The starting design is a 78-residue minibinder, modelled with two helices lying against a CUB domain-containing protein from Clupeocephala, whose sequence here may cover just one domain.

Target: EWIFFYFVPSLSTIYFVLMYGHVQSPLYPKPYPADLQKQWNLEVPHGYRINLTFTYLDIEHSANCTSDSLMVLYDRKVLGKFCGQRLTDAHHPGLKSILSPGNRLQLVFVTDSSNPDLQPHHGFSAFYQAIGMI

Starting design: NNLSEEEKKELRDTVMRRSRIAIEIYNAIENAYYLRKAELEGKDEEELAKLEAAFAKVTAAHEAFQKTLKDLYYYGEQ

Predicted starting complex, target first:
Amino acid sequence: EWIFFYFVPSLSTIYFVLMYGHVQSPLYPKPYPADLQKQWNLEVPHGYRINLTFTYLDIEHSANCTSDSLMVLYDRKVLGKFCGQRLTDAHHPGLKSILSPGNRLQLVFVTDSSNPDLQPHHGFSAFYQAIGMI
Amino acid sequence: NNLSEEEKKELRDTVMRRSRIAIEIYNAIENAYYLRKAELEGKDEEELAKLEAAFAKVTAAHEAFQKTLKDLYYYGEQ
Repeated sequence: EWIFFYFVPSLSTIYFVLMYGHVQSPLYPKPYPADLQKQWNLEVPHGYRINLTFTYLDIEHSANCTSDSLMVLYDRKVLGKFCGQRLTDAHHPGLKSILSPGNRLQLVFVTDSSNPDLQPHHGFSAFYQAIGMI
Repeated sequence: NNLSEEEKKELRDTVMRRSRIAIEIYNAIENAYYLRKAELEGKDEEELAKLEAAFAKVTAAHEAFQKTLKDLYYYGEQ
């Protein structure tokens, strides 16, 4: 219905029920677009949890990732907010994995029009999988 | 309604396969959309508006299809 589409402004929602998958910024491995708001709603079968690992991340750095960012959420609570390029950058996820408390996980990728370092940034690639069969 | 447990599992597995294919198709269309959008911004705003409208319909159809697959998946868990 058009009402629900226009009620969610420009945010693209993707629903999954999979045992594993890849999530990548638009155009990956090419630089991501400016002025983007995209979300992924990941879901694995009931009884499992989600383990999310980043294989690549280069998102334009900003103080507390207030410009471009990738947020990872569970039940509207932020599990992490990421930007930067180098593993030593304060908000870069590095090689760490994120384990959801349940069978769902949301990623929200937001980019603005600014590019103060005048460098292309190639976004992210992540892999998730169901774990914790009970 | 009287599916065996094996038939329910096959239904769930089929739904997962179809969802993965749909996601791959949507991602390819989305990437083409961003490339075409970059060609049109600041140059042809009438054509850009047509592109935005067309892609919005693709996104709505994809979300509707994924929602239907999710409903079918949970039917197979009954």

On the binder's first helix, Met16 and Arg20 rest on the target's Leu18, Glu30 pairs with target Lys38, and Asn31, Tyr34 and Leu35 gather around target Leu27. On the second, Lys70 and Tyr73 touch target Val17, while Lys70 and Tyr74 engage target Glu43. All structures and binding verdicts here come from computation, not experiment. Each mutant is built on and compared with the reference, the best design so far.

## Position 20

Q: What does Arg20Asn do to the binder?

A: Predicted binding is far weaker, with no reliable pose. Arg20 lies against target Leu18 and Tyr20 and hydrogen-bonds to the latter's backbone. Asparagine may be too short to cover that surface.

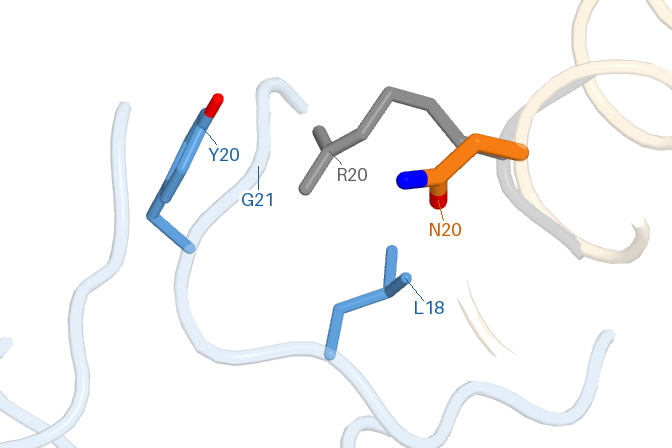
Arg20Asn overlaid on the reference pose near target Leu18 and Tyr20, with the old side chain gray, the new one orange and target residues blue. Here and below, any dashes link polar atoms that lie close in one sampled model; only those that persist from model to model count as bonds in the text.

## Position 63

Q: How does Glu63Leu fare?

A: It ranks about level, so the reference stays. Glutamate only grazes target Ser12, whereas leucine meets target Thr13 and Ile14 as the pose shifts. The new packing brings no clear advantage.

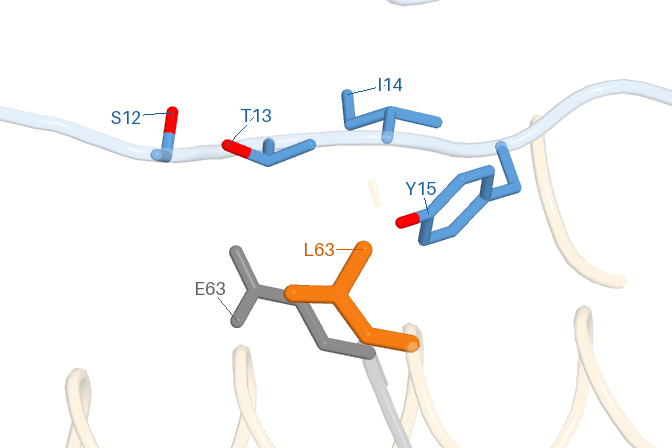
Glu63Leu beside target Ser12, Thr13 and Ile14.

## Position 70

Q: What follows from Lys70Arg?

A: Predicted affinity increases, making this the reference. Arginine keeps lysine's salt bridge to target Glu43 and contact with Val17, and also reaches target Tyr15, perhaps through its broad, flat tip. Binder Tyr74 now packs against Val17 and Glu43 too.

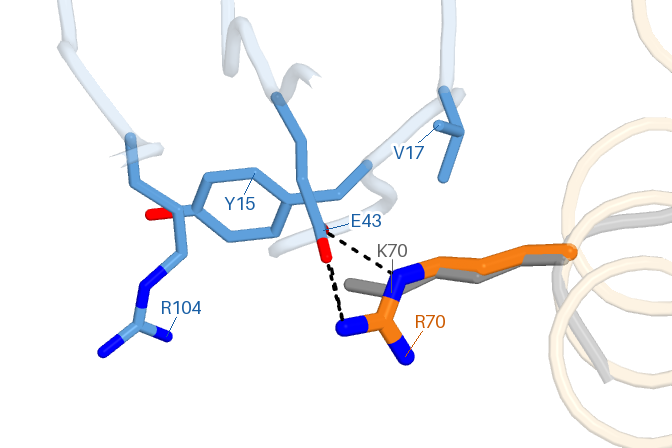
Lys70Arg among target Tyr15, Val17, Glu43 and Arg104.

## Glutamine at 70

Q: And Arg70Gln?

A: The mutant comes out behind in the prediction. Glutamine still touches target Val17, but leaves Tyr15 and offers Glu43 a hydrogen bond in place of a salt bridge. Binder Gln66 and Tyr74 also lose packing. Both charge and reach probably matter.

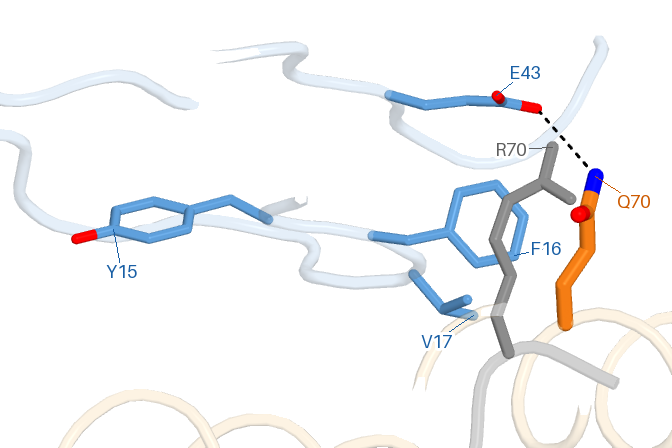
Arg70Gln with target Tyr15, Val17 and Glu43.

## Isoleucine at 70

Q: What about Arg70Ile?

A: The predicted loss is large. Isoleucine touches target Phe16 instead of Tyr15 and Val17, and has no polar group for Glu43. Packing by binder Met16, Gln66 and Tyr74 suffers as well.

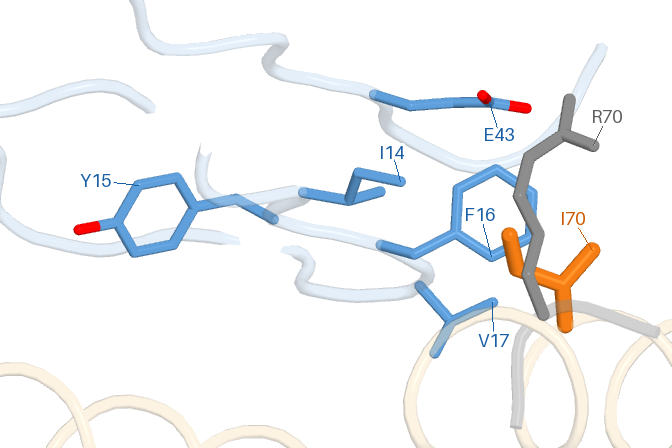
Arg70Ile near target Tyr15, Phe16, Val17 and Glu43.

## Positions 19, 23, 31 and 67

Q: How does Ser19Ile/Ile23Phe/Asn31Val/Lys67Glu compare?

A: It ranks far worse and cannot be placed with confidence. In the reference, Ile23 sits on target Phe16 and Asn31 bonds to the backbone of target Leu27, while Ser19 and Lys67 make only glancing contact. Valine's side chain cannot form that bond, but no single replacement can be blamed.

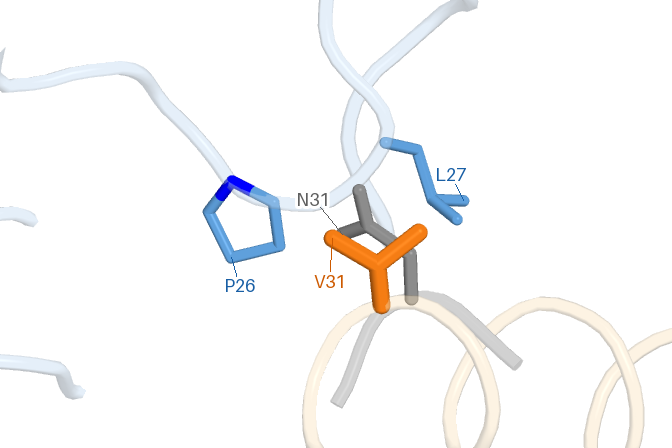
Asn31Val overlaid on the reference pose beside target Pro26 and Leu27.

## Position 19

Q: What happens with Ser19Thr?

A: Predicted affinity drops sharply, and the pose becomes uncertain. Serine just brushes target Phe16 and Leu18, and threonine adds only a methyl group. The contacts do not explain so large an effect.

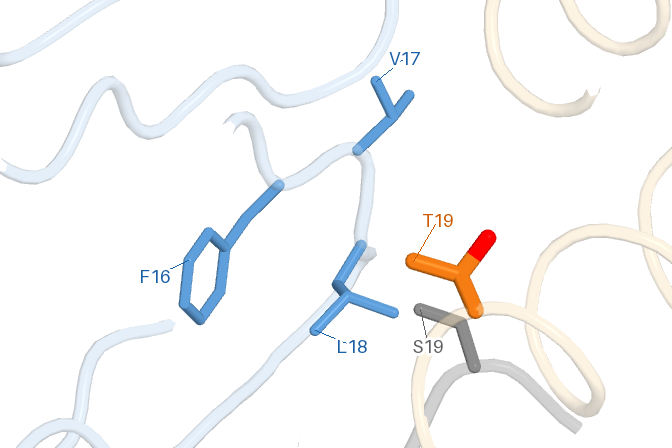
Ser19Thr near target Phe16, Val17 and Leu18.

## Positions 66 and 73

Q: Where does Gln66Trp/Tyr73Met land?

A: Far behind in the prediction. Tryptophan keeps glutamine's contact with target Phe16, leaves Ile14 and bonds to the backbone of Tyr15. Methionine holds target Val17 but loses the tyrosine's contact with Pro45. Binder Ser19, Ala22 and His62 also gain packing on Phe16, so new contacts need not mean improvement.

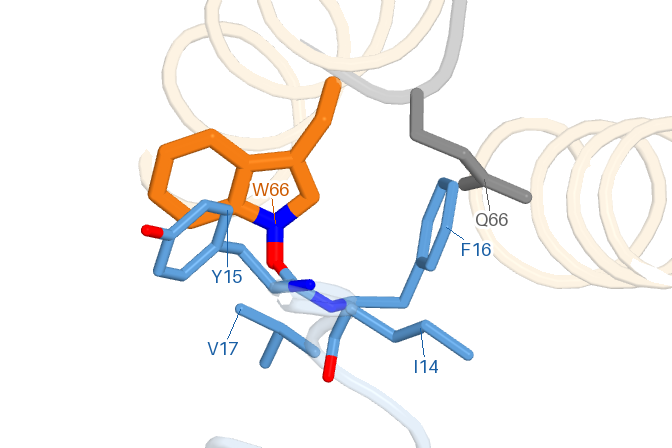
Gln66Trp alongside target Ile14, Tyr15 and Phe16.

## Position 20 revisited

Q: What does Arg20Asn do now that the binder carries Arg70?

A: Again there is a large predicted loss and no dependable pose. Arg70 apparently cannot offset shortening the side chain that covers target Leu18 and Tyr20.

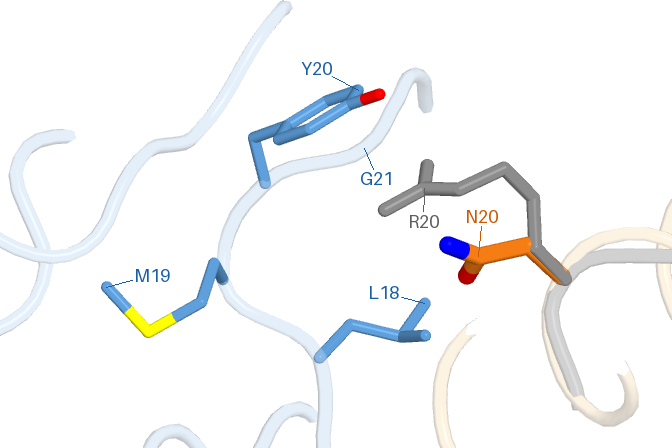
Arg20Asn overlaid on the reference pose near target Leu18, Met19 and Tyr20.

## Positions 19 and 35

Q: How does Ser19Thr/Leu35Glu perform?

A: It gives a predicted gain and becomes the reference. Thr19 settles against target Phe16 and Leu18. Glu35 keeps leucine's contact with target Leu27 and adds a salt bridge to target Lys30. Elsewhere, binder Met16 gains target Pro45 and binder Glu63 loses target Ile14.

Since Ser19Thr alone ranks far worse, Glu35 makes the difference in this pairing, plausibly through its charge. It is not tested without Thr19.

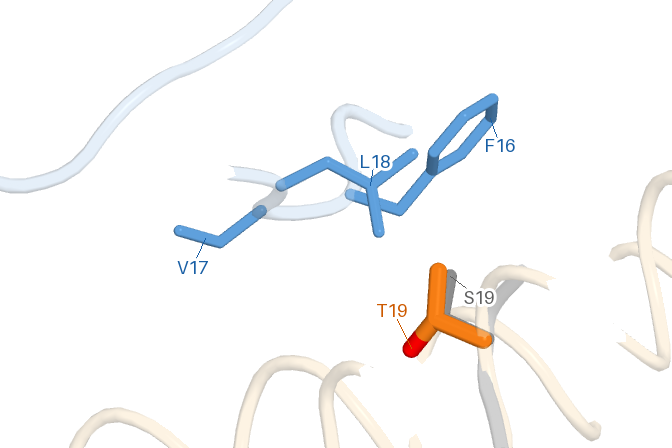
Ser19Thr beside target Phe16, Val17 and Leu18.

## Position 60

Q: What is the effect of Ala60Glu?

A: Predicted binding is essentially unchanged, and the replacement is not kept. Neither side chain makes lasting contact with the target, although binder Glu63 and Gln66 pick up target Ile14.

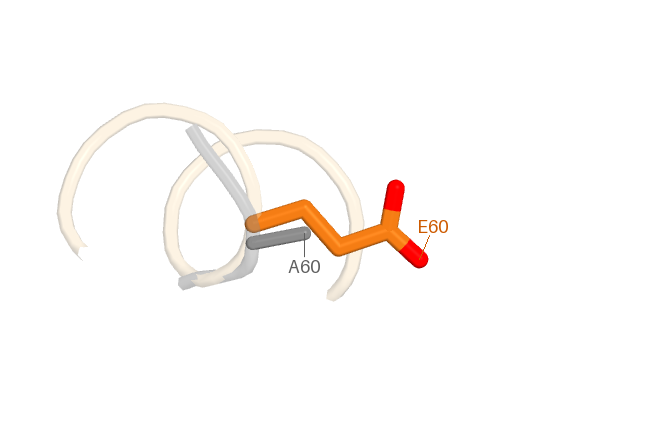
Ala60Glu, with no target residue close enough to draw.

## Positions 13, 15, 56 and 66

Q: What comes of Asp13Leu/Val15Ala/Ala56Glu/Gln66Leu?

A: The mutant ranks better, and all four replacements carry forward. The first three positions have no persistent target contact before or after. Leu66 only skims target Ile14 and Phe16, where glutamine packed against Phe16, and binder Met16 loses target Pro45. These contacts do not account for the gain.

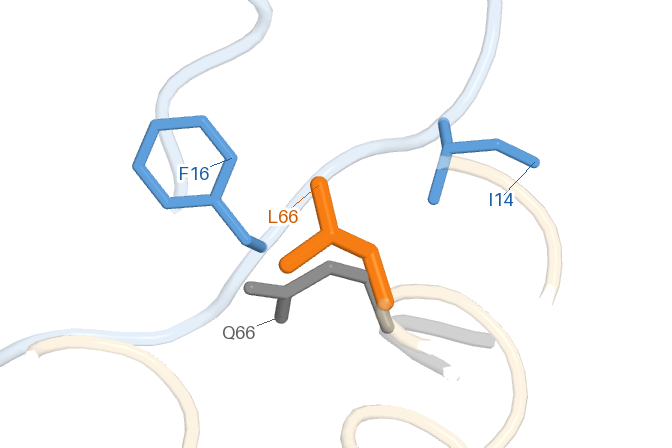
Gln66Leu near target Ile14 and Phe16.

## Histidine at 20

Q: How does Arg20His compare?

A: The prediction is roughly a tie, so Arg20 stays. Histidine still covers target Leu18 and Tyr20 but drops the backbone hydrogen bond, while binder Arg70 gains one to target Tyr15. Set beside the asparagine results, this suggests that packing matters more here than arginine's charge or hydrogen bond.

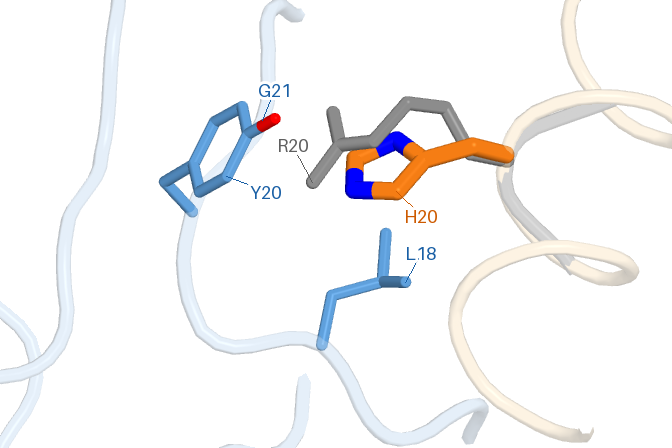
Arg20His with target Leu18, Tyr20 and Gly21.

## Positions 31 and 73

Q: What does Asn31His/Tyr73Thr bring?

A: Much weaker predicted binding, without a trustworthy pose. Histidine may not reproduce asparagine's bond to the target Leu27 backbone, and threonine may be too small to span target Val17 and Pro45. Either could be responsible.

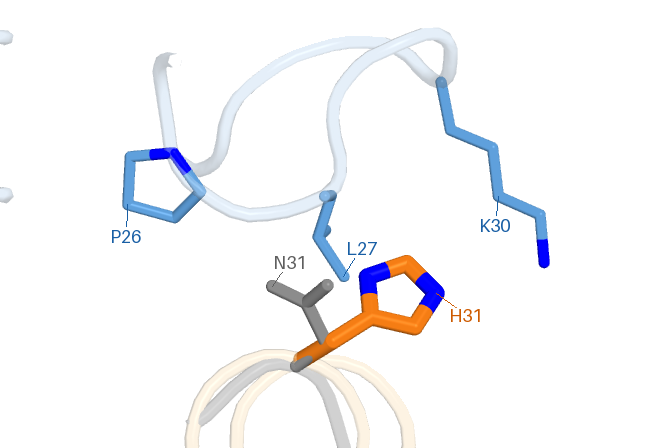
Asn31His overlaid on the reference pose near target Pro26, Leu27 and Lys30.

## Positions 26, 30, 35 and 73

Q: How does Tyr26Phe/Glu30Lys/Glu35Arg/Tyr73Phe rank?

A: Far worse, and its placement is unresolved. Binder Glu30 and Glu35 pair with target Lys38 and Lys30 respectively, so reversing both charges probably creates repulsion. The two tyrosines, near target Lys38 and Val17, also lose their hydroxyls, and the effects cannot be separated.

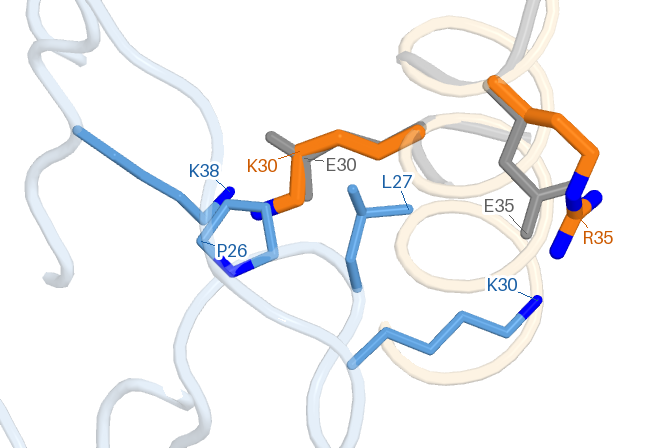
Glu30Lys and Glu35Arg overlaid on the reference pose near target Lys30 and Lys38.

## Positions 26, 30, 31 and 74

Q: And Tyr26Leu/Glu30Leu/Asn31Asp/Tyr74Phe?

A: Predicted affinity decreases steeply, with no convincing pose. Tyr26 hardly meets the target, but the other replacements remove the groups that bond to target Lys38, the Leu27 backbone and Glu43. Their individual costs are unknown.

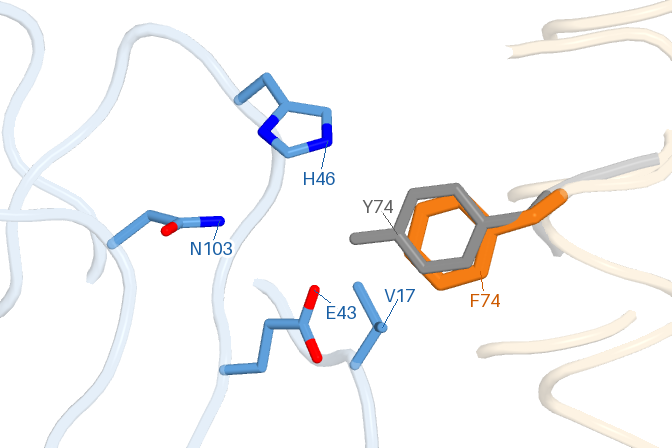
Tyr74Phe overlaid on the reference pose near target Val17 and Glu43.

## Glutamate at 70

Q: What happens with Arg70Glu?

A: A large predicted loss follows, and no firm pose emerges. Arg70 touches target Tyr15 and pairs with Glu43, though it also lies near the positive target Arg104. Glutamate might suit Arg104, but repulsion from Glu43 probably outweighs that.

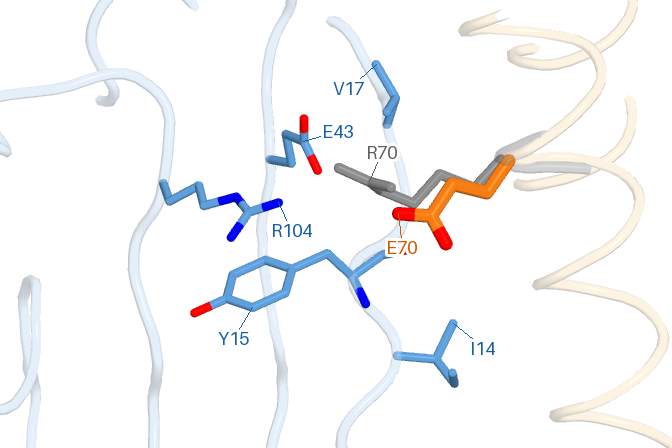
Arg70Glu overlaid on the reference pose near target Tyr15, Glu43 and Arg104.

## Positions 31, 34, 35 and 67

Q: Where does Asn31Arg/Tyr34Trp/Glu35Arg/Lys67Ile end up?

A: Far behind in the prediction, with its position in doubt. Larger side chains at 31 and 34 may crowd the target's Pro26, Leu27, Pro33 and Leu36. Arg35 would face target Lys30, and Lys67's contact with target Ile14 is altered too. No one cause is isolated.

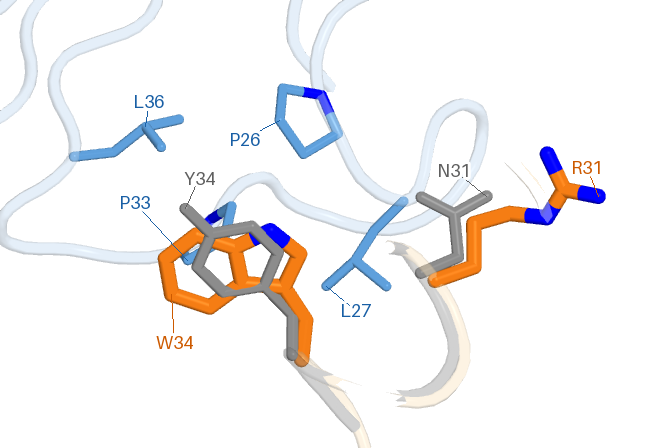
Tyr34Trp and Asn31Arg overlaid on the reference pose near target Pro26, Leu27, Pro33 and Leu36.

## Position 31

Q: What does Asn31Gln do?

A: Predicted binding is much weaker, and the model finds no secure pose. Glutamine keeps the amide but extends it by one carbon. Asparagine's fit against target Leu27 and its backbone seems to need an exact length, consistent with the large losses in every other mutant that changes this position.

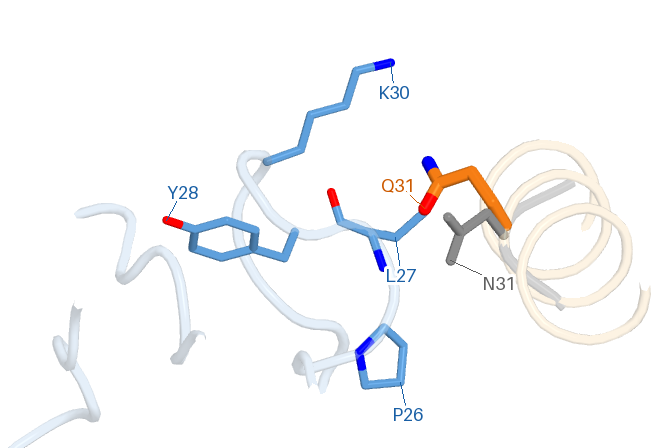
Asn31Gln overlaid on the reference pose near target Pro26, Leu27 and Tyr28.

## What the target wants

The best design carries Asp13Leu/Val15Ala/Ser19Thr/Leu35Glu/Ala56Glu/Gln66Leu/Lys70Arg. It ranks far better than the start, and its interface is predicted with confidence.

Final design: NNLSEEEKKELRLTAMRRTRIAIEIYNAIENAYYERKAELEGKDEEELAKLEAAFEKVTAAHEAFLKTLRDLYYYGEQ

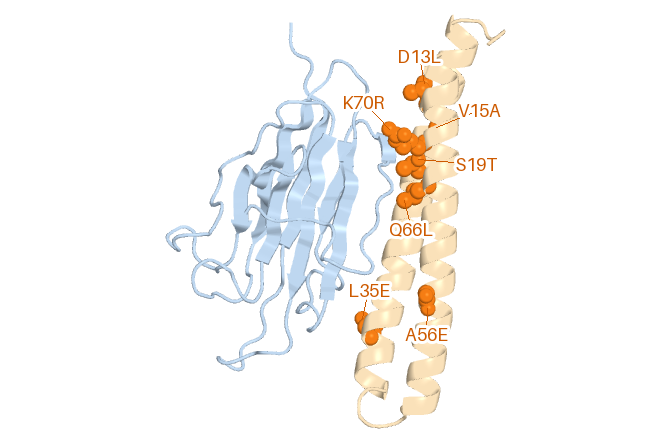
The final complex, with the target pale blue, the binder pale orange and side chains that differ from the start as orange spheres.

The predictions favor a long, positive side chain at binder position 70, ideally arginine, facing target Glu43. They favor asparagine at 31 for the target Leu27 backbone, and arginine or histidine at 20 to cover target Leu18 and Tyr20. Glutamate at 35 suits target Lys30, and Thr19 is favored only in its company.

The best model also uses binder Met16 and Ile23 on the target's hydrophobic Phe16 to Met19 stretch, Glu30 against target Lys38, and tyrosines at 34, 73 and 74. Tyr34 lies by target Leu27 and Pro33, and the other two by target Val17. None of these is tested alone, so their importance is less certain.

The changes tried at binder positions 60 and 63 make little difference. The predictions argue against asparagine at 20, a longer side chain at 31, a neutral or acidic residue at 70 and, more tentatively, positive charges facing the target's lysines.